Mutating a nanobody against a DUF551 domain-containing protein

The target, a DUF551 domain-containing protein: MSGWIKVSGTEDVPIGEWLVIMANGKKGFCEVNKTRNGTIAVINGHFYFDLAPVIAYHALPTYEEEINNG

The starting nanobody, numbered sequentially along the chain: QVQLQESGGGLVQPGGSLRLSCAASGFTLSKYLIGWFRQAPGKEREFVAASLQSHDITNYADSVKGRFTISTDNAKNTVYLQMNSLNSGDTAVYYCAAAVRVRAAVHRPENYDYWGQGTQVTVSS

Here is the predicted structure of the unmutated complex.
Amino acid sequence: MSGWIKVSGTEDVPIGEWLVIMANGKKGFCEVNKTRNGTIAVINGHFYFDLAPVIAYHALPTYEEEINNG
Amino acid sequence: QVQLQESGGGLVQPGGSLRLSCAASGFTLSKYLIGWFRQAPGKEREFVAASLQSHDITNYADSVKGRFTISTDNAKNTVYLQMNSLNSGDTAVYYCAAAVRVRAAVHRPENYDYWGQGTQVTVSS
């Protein structure tokens, strides 16, 4: 799994923005933030505690500008 | 010169279906985060769906989940939004958008760099 980093659950995903794979095979866009009540994750707009646990994360892709020569 | 052009909007009866197209020129759609948004009269632009084909990830707004589906035709550099079981709440101008830098908050319009002109979808009662 090139570029994917395995974890043992959502709470092991670092603070930041990530692509994720969950234990049910679904993938998502994940945002992990530190709050005064602890670290929380939101995956595809839903709080993580209602979702299958994250088993891998990946850096968000960065765009290289494509030059179109016509 | 990056351009996005939506098409396929029109008038449809409740319960009906439409397929919207978003054709891209000046870049390869499959490399970018592509989003669909809509705007009804008197409302702010609302997230509908997003797709990151490179990593096989999609996200749908809860109001459209199960009814709308994103698909692509890479040979035509075109993304589609199949809309089924349409109701009056789906009446809006629909926009496709592309992001050069992917952010996790795919539902926020400010995270997208290129926008189409929009196509009107009207669900008559």

All structures and effects here came from prediction rather than measurement, and real binding may differ.

With the binder's histidine 55 changed to alanine, the predicted result was a loss of binding. This CDR2 ring had rested against target Leu19, His58 and Pro61. Alanine kept the backbone hydrogen bond to target Lys27 but lost the ring's contacts, which probably explained the drop.

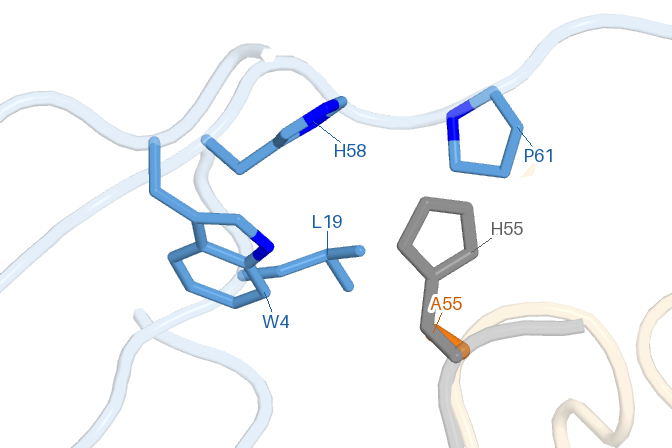
Histidine 55 to alanine near target Trp4, Leu19, His58 and Pro61, with the old side chain gray, the new one orange and target residues blue. These views use one predicted model apiece and draw its polar contacts as dashes; a bond that most other predictions lack is treated as absent in the text.

My reading of the prediction was that valine 106 to glutamate, in CDR3, weakened binding. Both side chains touched target Phe29, but a charge likely suited that aromatic face less well. Binder His55 also lost its bond to target Lys27.

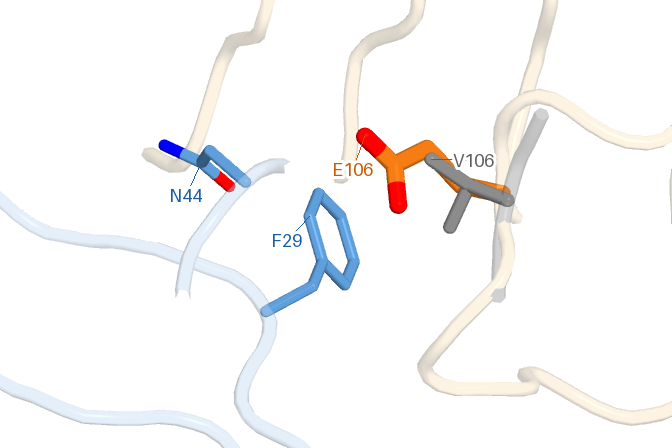
Valine 106 to glutamate, with target Phe29 and Asn44.

The computed effect of isoleucine 57 to threonine, in CDR2, was favorable, and this candidate became the parent. Threonine kept the contacts with target Leu19, Lys27, Gly28 and Phe29. Its smaller size may have let the loop settle, since the backbone of binder Thr58 gained a hydrogen bond to target Asn44, although His55 lost its own.

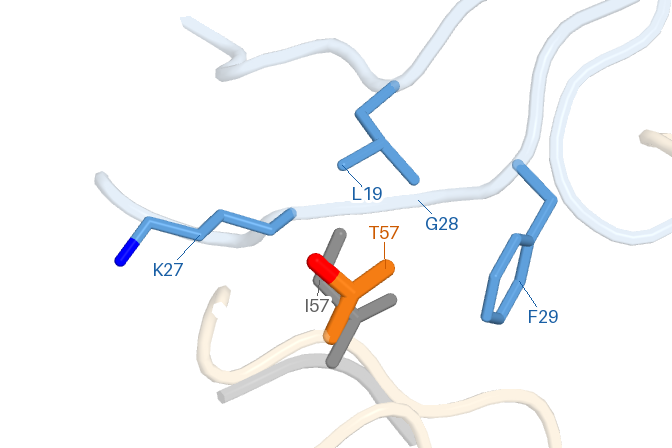
Isoleucine 57 to threonine, with target Leu19, Lys27, Gly28 and Phe29.

The tyrosine 32 to tryptophan variant was predicted to bind about as well as the parent, which stayed. In CDR1, either ring lay against Tyr63 and Ile67 on the target's helix, so the extra bulk seemed to add nothing.

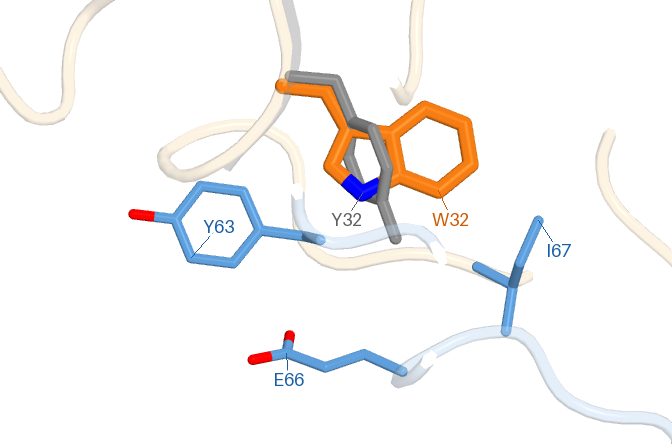
Tyrosine 32 to tryptophan, with target Tyr63, Glu66 and Ile67.

When the binder took on tyrosine 32 to phenylalanine, predicted binding hardly changed, and the parent stayed. The same two target contacts remained, suggesting that the hydroxyl was dispensable.

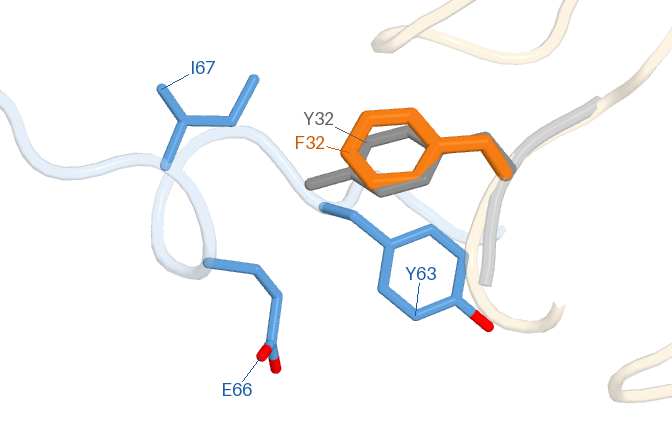
Tyrosine 32 to phenylalanine, with target Tyr63, Glu66 and Ile67.

Going by the prediction, arginine 101 to glycine weakened binding greatly. This CDR3 arginine had only grazed target Thr62, yet the candidate could not be placed reliably. So slight a contact did not explain that; glycine may have loosened the loop.

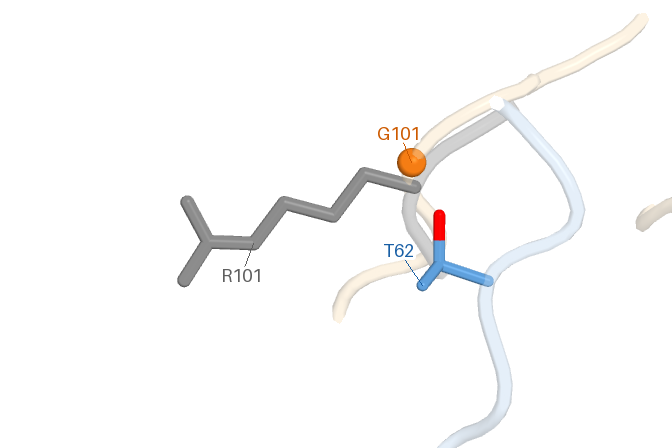
Arginine 101 to glycine, overlaid on the parent's pose, with target Thr62.

For serine 54 to arginine, the computed effect was strongly unfavorable. The CDR2 serine had made no lasting target contact, and the variant had no dependable binding position. Perhaps a long, charged side chain lacked room there.

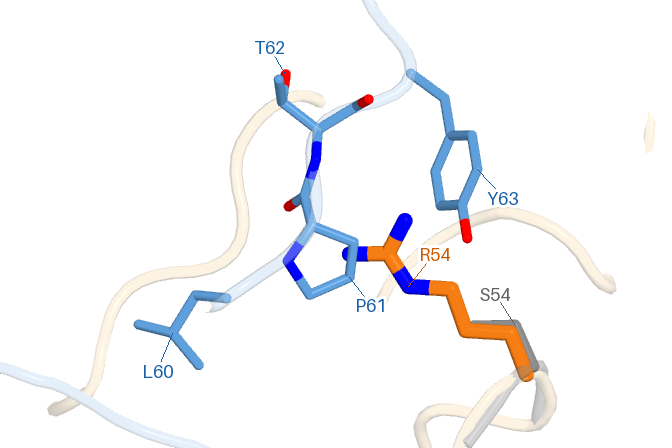
Serine 54 to arginine, overlaid on the parent's pose, with target Leu60, Pro61, Thr62 and Tyr63.

The valine 100 to glutamine variant was a much weaker predicted binder than the parent. The CDR3 valine had touched target Glu64, whereas glutamine held no lasting contact and the binder shifted position. A compact side chain may have been needed there.

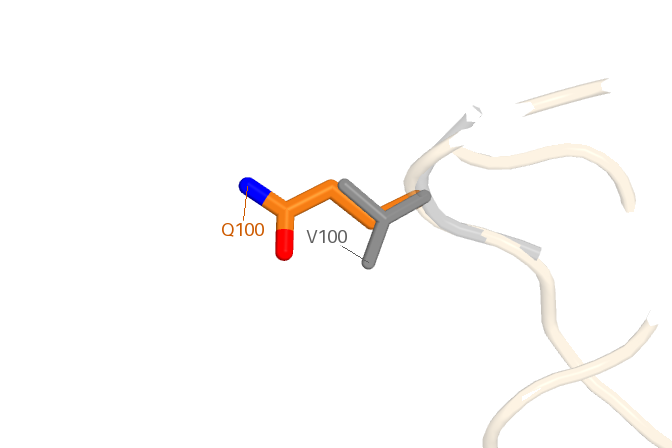
Valine 100 to glutamine, with the parent overlaid on the new pose and no target residue close enough to draw.

With threonine 58 changed to arginine in CDR2, the predicted result was a large loss of binding. Threonine's backbone had bonded to target Asn44, while the variant's placement was uncertain. Arginine has the same backbone atoms, so I suspected that its bulk or charge disturbed the fit.

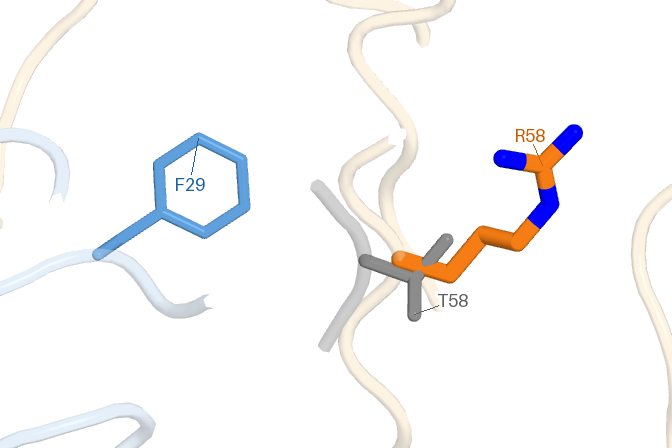
Threonine 58 to arginine, overlaid on the parent's pose, with target Phe29.

I took from the prediction that leucine 52 to tryptophan sharply weakened binding. This CDR2 leucine had nestled among target Leu19, Phe29 and Pro61, and no reliable complex emerged with tryptophan. That hydrophobic patch was probably too snug for a double ring.

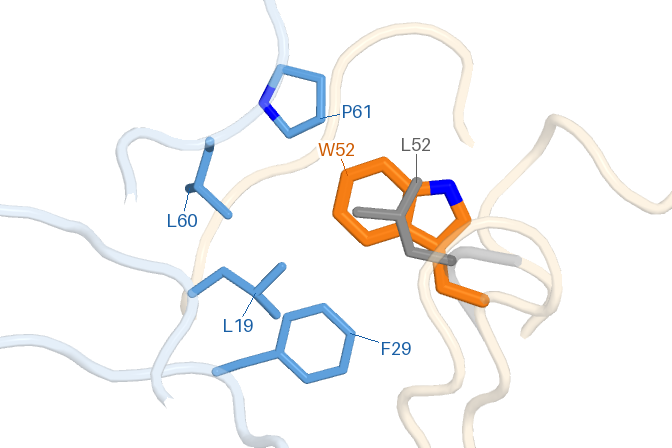
Leucine 52 to tryptophan, with target Leu19, Phe29, Leu60 and Pro61.

The modelled effect of threonine 57 to phenylalanine was very unfavorable. The ring kept threonine's partners and also reached target Trp4 and Val20. However, binder His55 left target His58, and binder Thr58 lost its bond to target Asn44. The added bulk apparently unseated its neighbors.

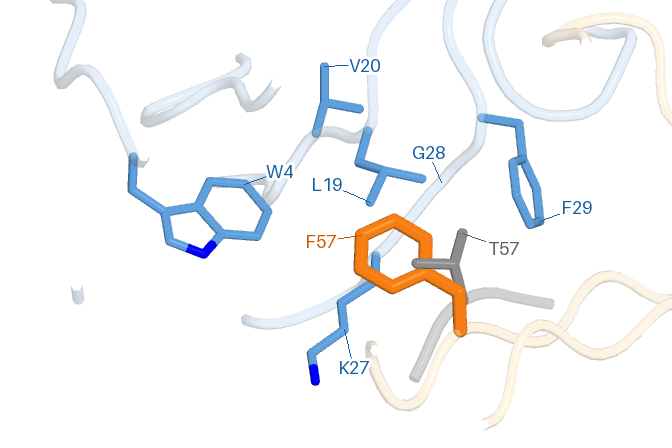
Threonine 57 to phenylalanine, with target Trp4, Leu19, Val20, Lys27, Gly28 and Phe29.

The lysine 31 to glutamate variant was expected to bind far more weakly than the parent. The CDR1 lysine had leaned on target Tyr63 and formed a salt bridge with Glu66. The candidate could not be positioned with confidence, plausibly because the mutation turned attraction into repulsion.

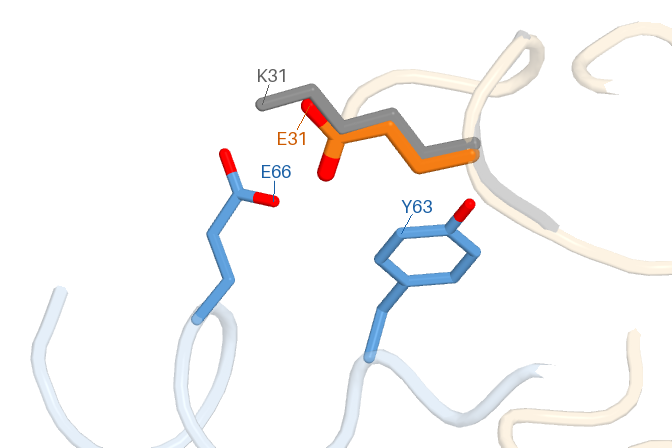
Lysine 31 to glutamate, overlaid on the parent's pose, with target Tyr63 and Glu66.

Once the binder took on threonine 57 to tryptophan, predicted binding fell steeply. Threonine had fitted against target Leu19 and Lys27 through Phe29, but tryptophan gave no trustworthy arrangement. As with phenylalanine, the site seemed too tight for a ring.

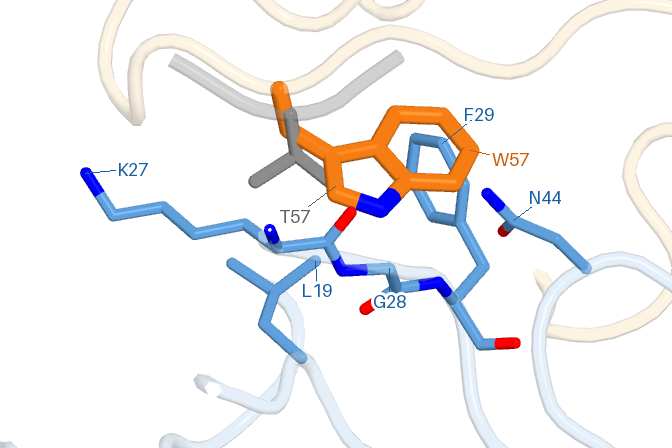
Threonine 57 to tryptophan, overlaid on the parent's pose, with target Leu19, Lys27, Gly28, Phe29 and Asn44.

As I read the prediction, valine 102 to phenylalanine strengthened binding, and this candidate became the parent, retaining Thr57. The CDR3 valine had touched target Leu60 and Pro61; phenylalanine touched only Pro61, a good partner for an aromatic ring. Binder Phe47 now met target Asn44, and binder Asn59 bonded to Asn44 and the Phe29 backbone. These gains may have outweighed losing the Lys31 salt bridge and the contacts of binder Leu52 and Thr57 with target Leu19.

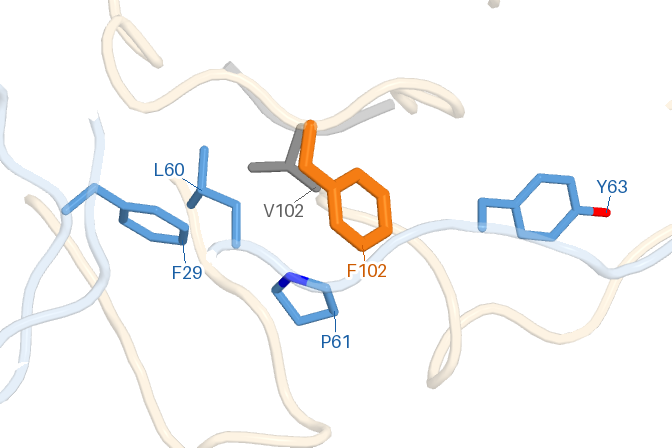
Valine 102 to phenylalanine, with target Phe29, Leu60, Pro61 and Tyr63.

Valine 100 to leucine had a strongly unfavorable computed effect. In this parent, valine rested on target Tyr63, and with leucine the binder's position was unresolved. Since polar glutamine had also fared badly, valine's short, branched shape probably mattered more than hydrophobicity alone.

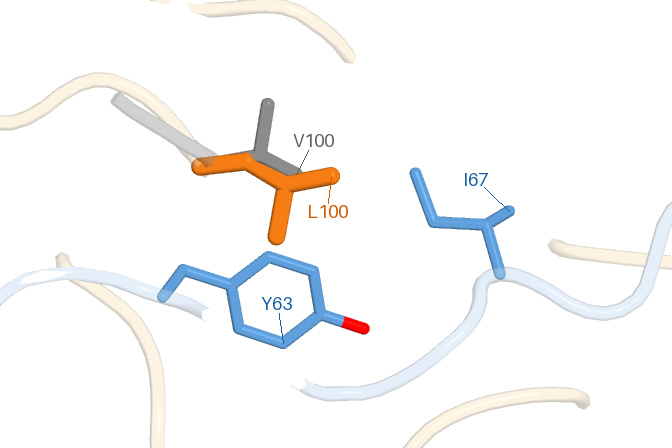
Valine 100 to leucine, overlaid on the parent's pose, with target Tyr63 and Ile67.

The arginine 103 to isoleucine variant was a far weaker predicted binder than the parent. This CDR3 arginine had lain against target Glu17 in a salt bridge, while isoleucine merely brushed Glu17 and Leu60. Losing the charge pair was the likely cause.

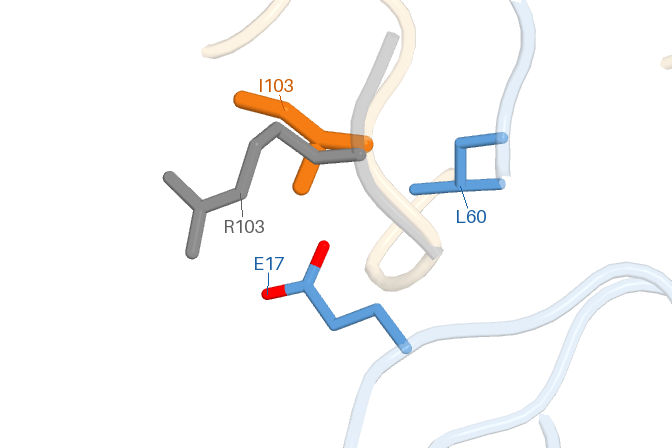
Arginine 103 to isoleucine, with target Glu17 and Leu60.

With tyrosine 32 changed to glycine, the predicted result was improved binding, and the mutation was kept. Tyrosine had pressed against and hydrogen bonded to target Tyr63, which glycine scarcely reached. Instead, binder Phe27 and the Thr28 backbone engaged Tyr63, and binder Leu52 regained target Leu19. All three aromatics had behaved alike here, so removing the ring may have freed CDR1 to sit better.

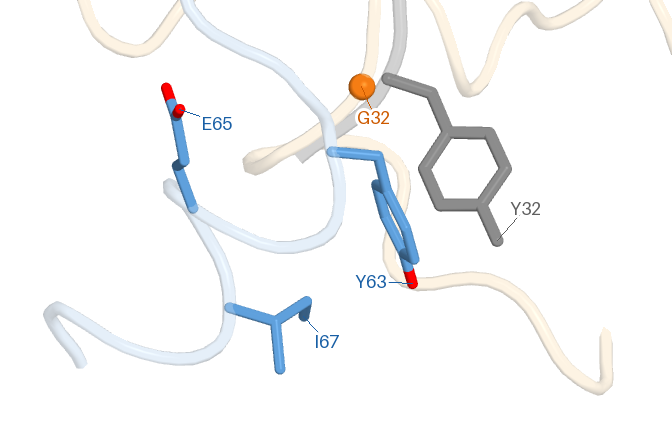
Tyrosine 32 to glycine, with target Tyr63, Glu65 and Ile67.

The best design combined isoleucine 57 to threonine, valine 102 to phenylalanine and tyrosine 32 to glycine. It had a confidently modelled interface and was predicted to bind far better than the starting nanobody.

Its sequence: QVQLQESGGGLVQPGGSLRLSCAASGFTLSKGLIGWFRQAPGKEREFVAASLQSHDTTNYADSVKGRFTISTDNAKNTVYLQMNSLNSGDTAVYYCAAAVRFRAAVHRPENYDYWGQGTQVTVSS

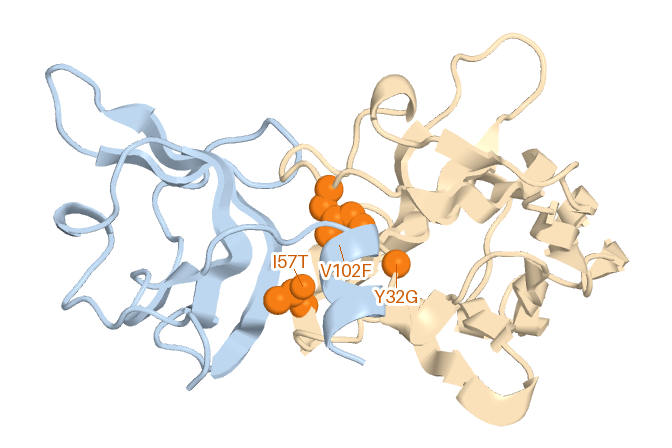
The whole final complex, with the target pale blue, the binder pale orange and side chains that differ from the start as orange spheres.

Overall, the predictions favored modestly sized side chains over the target's Leu19, Phe29 and Pro61 patch: binder Leu52, His55, Thr57 and Val106, with Phe102 supplying a ring beside Pro61. Around target Tyr63 they favored compact Val100 and glycine at binder position 32, with Phe27 and Thr28 making contact. They also favored positive residues near the target's glutamates, Arg103 for Glu17 and Lys31 for Glu66, and hydrogen bonds from the CDR2 region to target Asn44.

The predictions argued against large rings at binder positions 52 and 57, arginine at 54 or 58, longer side chains at 100, and glutamate at 31 or 106. They also disfavored giving up His55, Arg103 or Arg101, even though Arg101 hardly touched the target.